A tyrosine surrounded by leucines and an aspartate from the binder is the landmark of this site on a histidine kinase. The binder is a 68-residue minibinder that lays two helices against the target. Every structure and binding outcome here is computed, and none has been measured experimentally.

Target sequence: MNKNIMLITECLSGRILHDFASSMQGIVGGLEELEENNPNMQNEALSLLKESSDDLIYKYKVMKQAYSRSSDNCSFVKTKSNIENYLLKKK

Starting design, and the first lead: PESIEEYLEALDDLLAKLSQAVPKLVKGLDSGDSGPTPPIREIRRILSQFLELLQEMKDEAEEEEDDQ

Here is the predicted structure of the unmutated complex.
Amino acid sequence: MNKNIMLITECLSGRILHDFASSMQGIVGGLEELEENNPNMQNEALSLLKESSDDLIYKYKVMKQAYSRSSDNCSFVKTKSNIENYLLKKK
Amino acid sequence: PESIEEYLEALDDLLAKLSQAVPKLVKGLDSGDSGPTPPIREIRRILSQFLELLQEMKDEAEEEEDDQ
């Protein structure tokens, strides 16, 4: 089994994937509000959509940079640590 | 896609499309002409494909694990 594939799978299926799902649910929620065509909620729905979309894109870029910085791919601990540390700093 | 790098390229393309579709939705709401439905449909399609690719990446890695 390739250790790098296992590490990435664990990150994607665990905390990282949960973070992606949260942003995606914000986008879906914003779209649902816009589809209801309620003018009282339009600005809030757009704000949620824009913020959630930016969050999703940002989280993906963070993950990809952490993966790229572990280009040696021989260091399972270093790759996981880089991703987790970057996400914790975001907090 | 067969490798993690190919999956990442596909995800990059989807997020680029999302980045372009959200401003179109905002502009469509401001103009009011065609309404927001076409950009909304596009964004929903992008999210479905993004999630599908993530699930495929997870499933493929698990299948490789089982082959051992």

## Candidate 1

L15V/L18R/E64W replaces binder Leu15, which rests on target Leu56, Ile57 and Tyr60; Leu18, on target Ser53; and Glu64, which grazes target Ile5. Following these replacements, the binder is predicted to bind far less tightly. No reliable pose emerges, though a shorter side chain beside a new charge could plausibly spoil the hydrophobic face.

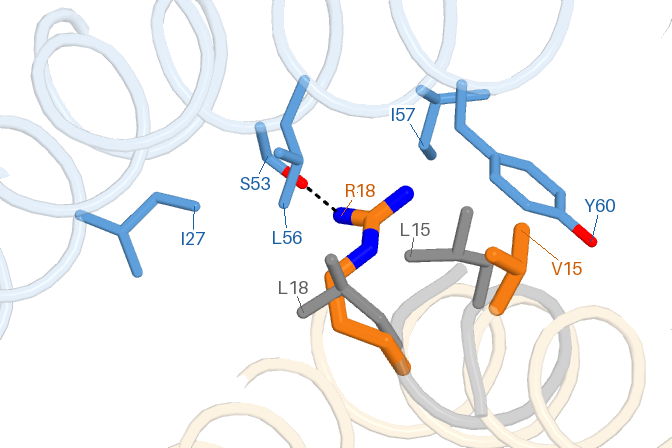
L18R and L15V, old side chains gray and new ones orange, with target Ser53, Leu56, Ile57 and Tyr60 in blue. In every panel, a dashed line is a polar contact in that particular model; some don't hold up in repeat predictions, and the text doesn't count them.

## Candidate 2

In L47F/E65M/Q68F, binder Leu47 starts against target Met24 and Ile27, Glu65 brushes target Met6, and Gln68 has no lasting partner. The modelled complex seems much more loosely bound. Phe47 adds target Val28, but binder Phe50 loses target Met24, so the new ring may crowd its neighbour.

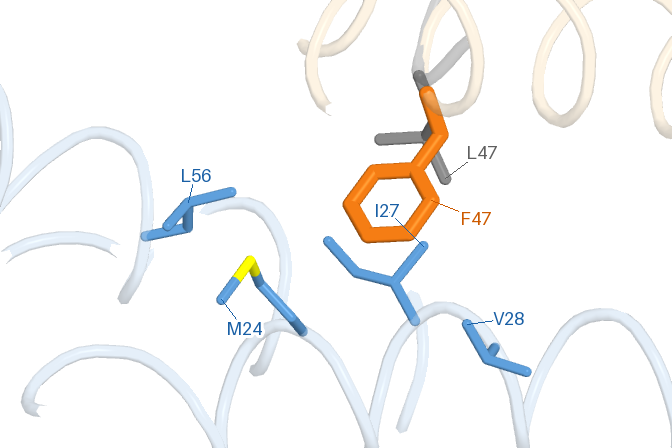
L47F with target Met24, Ile27 and Val28.

## Candidate 3

L54F/E64R/D66S changes binder Leu54, which touches target Leu17 and Phe20, and two acidic residues with little or no contact. The prediction is essentially no change in affinity. Phe54 additionally reaches target Leu12 and Met63, to no evident benefit, and the starting design remains the current lead.

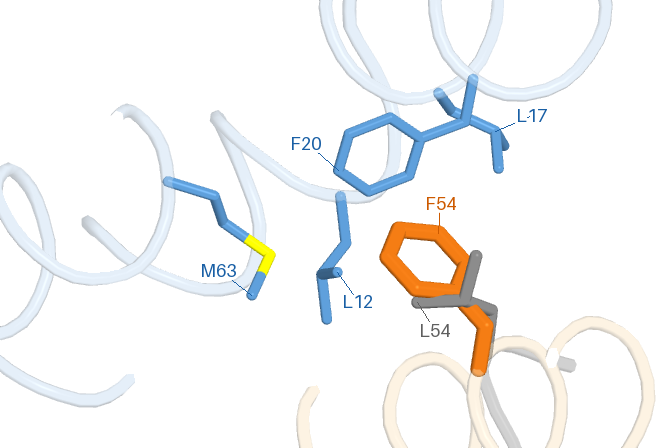
L54F with target Leu12, Leu17, Phe20 and Met63.

## Candidate 4

L8D/L11A/L15A replaces the three binder leucines around target Tyr60. This binder is expected to bind far less tightly. Both alanines still touch the tyrosine and Asp8 forms a salt bridge with target Lys64, but these positions lose target Leu56, Ile57 and Tyr67. An ion pair probably cannot repay that much lost hydrophobic burial.

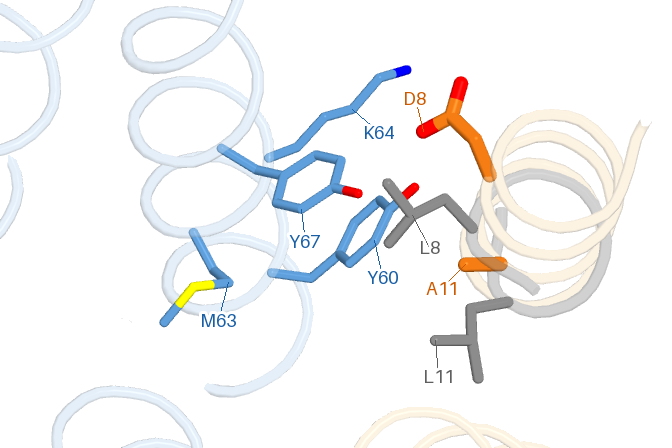
L8D and L11A with target Tyr60, Lys64 and Tyr67.

## Candidate 5

V22I/E65A alters two marginal contacts: binder Val22 near target Lys50 and Ser53, and Glu65 near target Met6. With this pair, the modelled complex seems more tightly bound, and it becomes the current lead. Ile22 settles against Lys50, while Ala65 makes no lasting contact. The extra carbon may fill a gap, though helix-friendly alanine could also contribute.

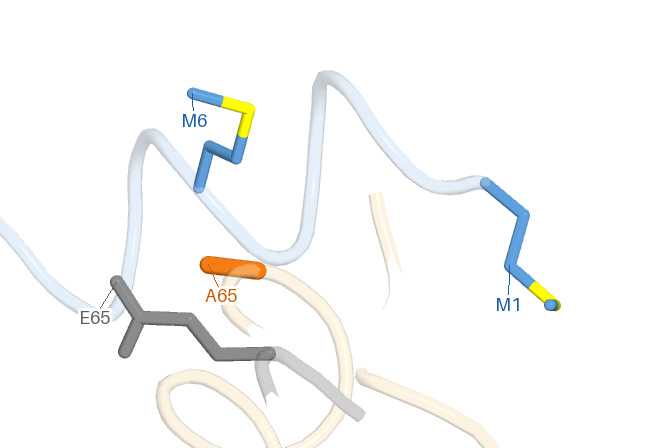
E65A with target Met1 and Met6.

## Candidate 6

L8F/D12E/S34T changes binder Leu8, against target Tyr60 and Tyr67; Asp12, which hydrogen-bonds to Tyr60 and pairs with target Lys64; and Ser34, in a loop off the interface. Predicted affinity is about the same as the current lead's. Phe8 adds Lys64 and Glu12 keeps both polar links, suggesting room for larger side chains of similar chemistry.

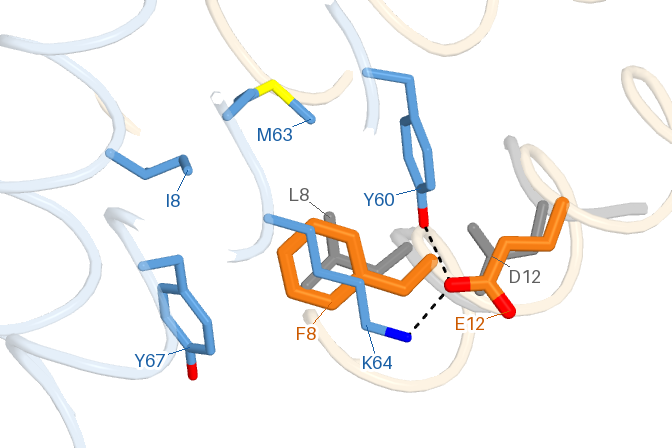
L8F and D12E with target Tyr60, Lys64 and Tyr67.

## Candidate 7

I4M/D12E lengthens binder Ile4, beside target Ile5 and Tyr67, and Asp12, beside target Tyr60 and Lys64. The binder is predicted to hold about as tightly as the current lead. Met4 gains target Ile8, while Glu12 keeps the salt bridge without the hydrogen bond. Small gains and losses may cancel.

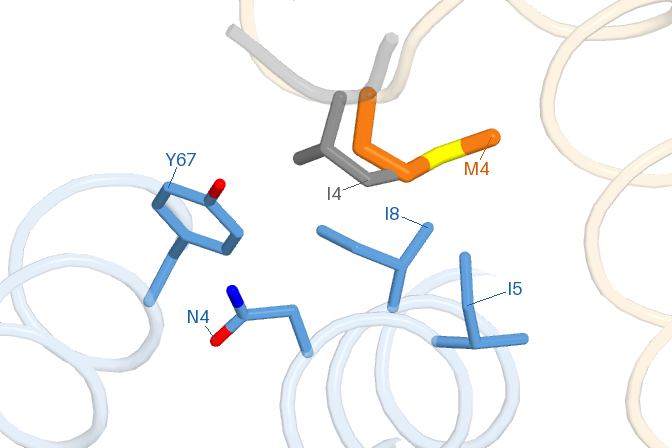
I4M with target Ile5, Ile8 and Tyr67.

## Candidate 8

E64R/Q68M affects the binder's C-terminal end, where Glu64 now touches target Ile5 and Gln68 is free. The computed complex seems about as tightly bound as before. Arg64 keeps Ile5 and Met68 finds target Met1 and Asn2, but chain ends are often mobile, which may limit their value.

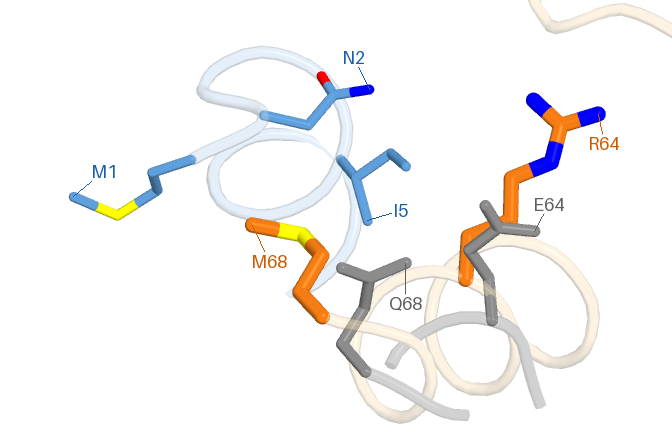
E64R and Q68M with target Met1, Asn2 and Ile5.

## Candidate 9

L18S/S19I replaces binder Leu18, which in the current lead only skims target Ile27, Ser53 and Leu56, and Ser19, which skims target Ile57. The result is a large predicted loss in affinity, with no dependable placement. Such light contacts do not explain it; perhaps Leu18 supports the binder's own fold.

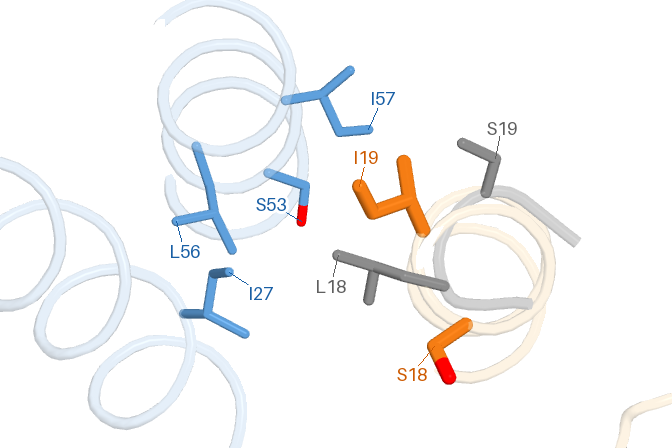
S19I and L18S laid onto the earlier design's pose, with target Ile27, Ser53, Leu56 and Ile57.

## Candidate 10

L8V/L15K/V26Q changes two binder leucines flanking target Tyr60, plus Val26, against target Leu46. Following these replacements, the binder is expected to bind less tightly. Val8 no longer reaches target Tyr67, Lys15 loses target Leu56, and Gln26 trades Leu46 for a hydrogen bond to target Lys50. Reduced nonpolar contact is the likely cost.

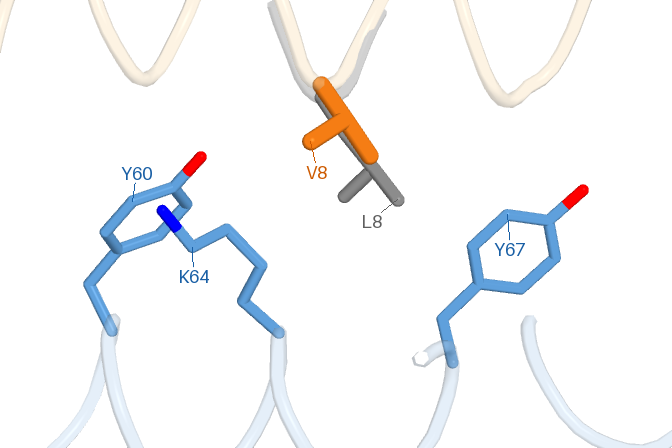
L8V with target Tyr60, Lys64 and Tyr67.

## Candidate 11

L11I/D12V/L25Y replaces binder Leu11 and Asp12, both at target Tyr60, and Leu25, at target Leu34. The complex is predicted to be far looser, and its geometry is uncertain. Valine cannot keep the salt bridge to target Lys64, and two new beta-branched residues may weaken the helix, but the bulk of Tyr25 could also be responsible.

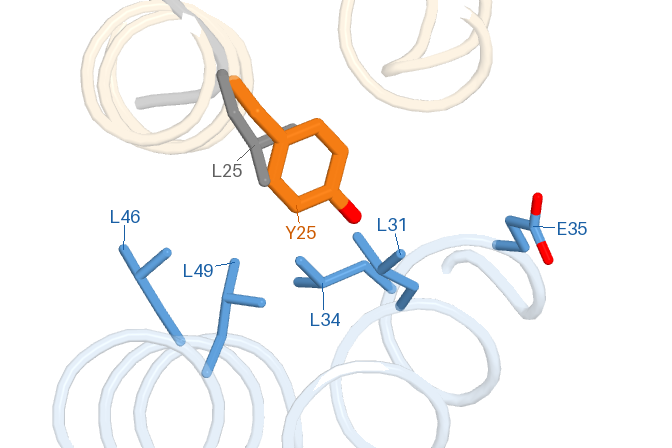
L25Y laid onto the earlier design's pose, with target Leu34, Leu46 and Leu49.

## Candidate 12

In I22K/V26Q/F50Y, binder Ile22 starts on target Lys50, Val26 on target Leu46, and Phe50 on target Met24 and Leu56. Computed affinity falls sharply. Yet Lys22 hydrogen-bonds to target Ser53 and pairs with target Asp54, Gln26 hydrogen-bonds to Lys50, and Tyr50 keeps the old ring's partners. Stripping water from these polar groups may cost more than the bonds return.

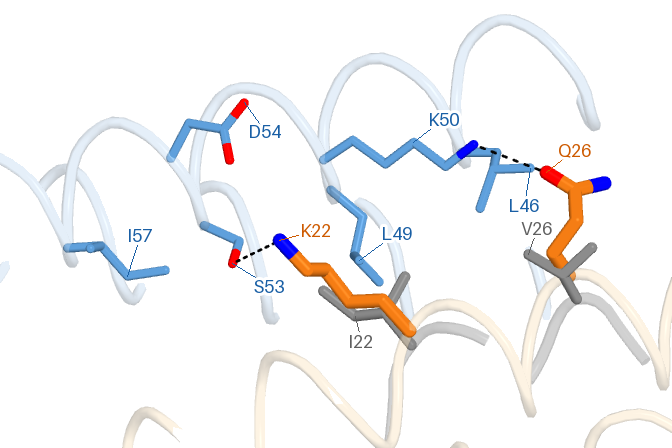
I22K and V26Q with target Lys50, Ser53 and Asp54.

## Candidate 13

L8V/I22Y/F50M changes binder Leu8, on target Tyr60 and Tyr67; Ile22, on target Lys50; and Phe50, on target Met24 and Leu56. This binder is predicted to bind much less tightly. Tyr22 and Met50 retain their predecessors' partners, while Val8 keeps a backbone hydrogen bond but stops packing against both tyrosines. Valine may be too short, though its effect is not isolated.

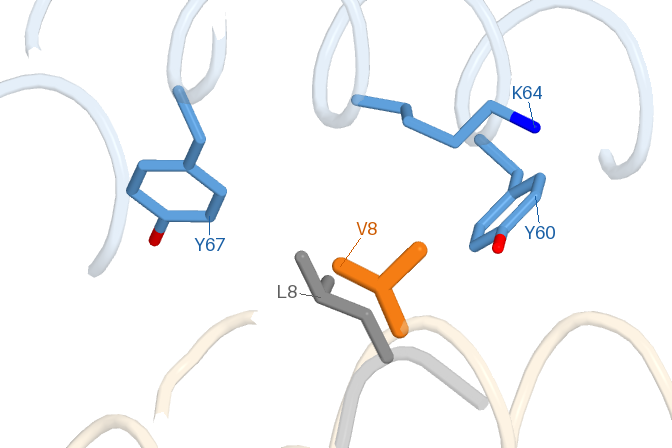
L8V beside target Tyr60, Lys64 and Tyr67.

## Candidate 14

L8M/D12E/R44Y changes binder Leu8 and Asp12 at target Tyr60, and Arg44, which lies on target Leu31 and pairs with target Glu35. The modelled complex seems more tightly bound, so all three join the current lead. Met8 and Glu12 keep the earlier interactions and also lean on target Lys64. Tyr44 covers Leu31 and Glu35 and hydrogen-bonds to the latter, chemistry that may suit this mixed patch. D12E appeared in two neutral candidates, which hints at Met8, Tyr44 or the combination as the cause.

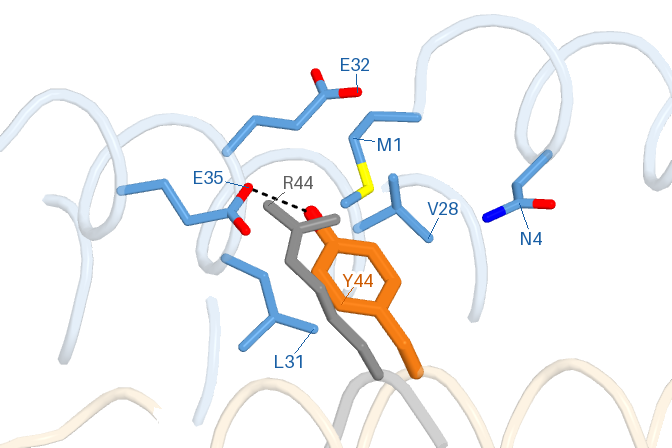
R44Y with target Val28, Leu31, Glu32 and Glu35.

## Candidate 15

In I4M/F50I/L51E, binder Ile4 starts on target Tyr67 and Phe76, Phe50 on target Met24 and Leu56, and Leu51 on target Ile8, Leu12 and Met24. The prediction is a loss in affinity. Met4 exchanges Phe76 for Leu12, Ile50 loses Leu56, and Glu51 only brushes Met24. A carboxylate probably fits poorly on this greasy surface.

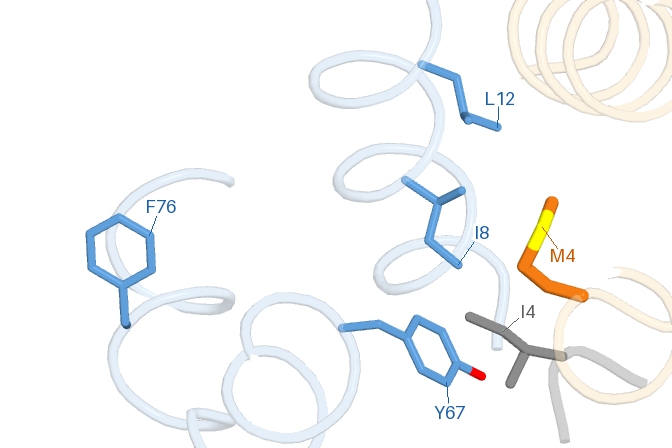
I4M with target Leu12, Tyr67 and Phe76.

## Candidate 16

E5M/L15Y/I40M replaces binder Glu5, hydrogen-bonded to target Tyr67; Leu15, among target Leu56, Ile57 and Tyr60; and Ile40, on target Leu31 and Glu35. The binder is expected to bind far less tightly and cannot be placed reliably. Tyrosine may overfill the space at position 15, and methionine lacks glutamate's hydrogen-bonding carboxylate.

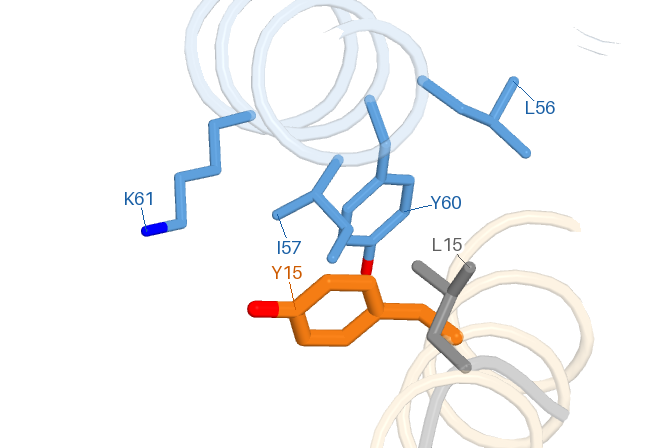
L15Y with target Leu56, Ile57 and Tyr60.

## What the predictions favor

The best design overall is candidate 14, which carries L8M/D12E/V22I/R44Y/E65A. It is predicted to bind more tightly than the start, with a confidently modelled interface.

Final sequence: PESIEEYMEALEDLLAKLSQAIPKLVKGLDSGDSGPTPPIREIYRILSQFLELLQEMKDEAEEEADDQ

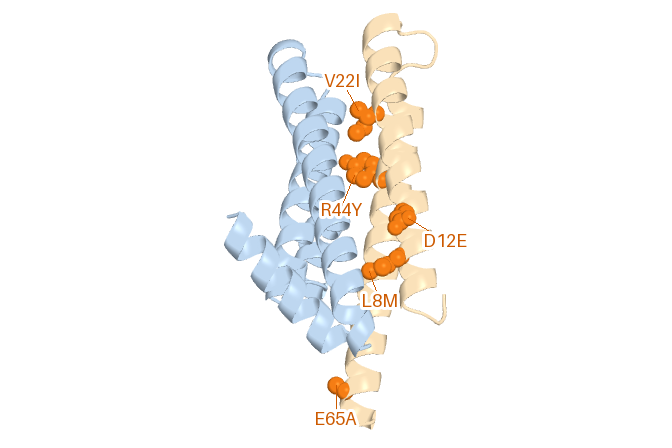
The final complex, target pale blue and binder pale orange, with side chains that differ from the start as orange spheres.

Because replacements always came in groups, preferences at single positions are inferences. Around target Tyr60, the predictions favor a long hydrophobic side chain at binder position 8, leucines at 11 and 15, and an acid at 12 to pair with target Lys64. Further along that binder helix, they favor keeping Leu18, Ile22, Leu25 and Val26.

On the binder's second helix, the favored set is Tyr44 against target Leu31 and Glu35, with Leu47, Phe50 and Leu51 around target Met24 and leucine or phenylalanine at 54. Extra contacts from the binder's tail bring no evident gain.

The predictions argue against shortening binder position 8, replacing Leu15, Leu18 or Phe50, and exchanging hydrophobic contacts for polar ones, even when a new hydrogen bond or salt bridge appears.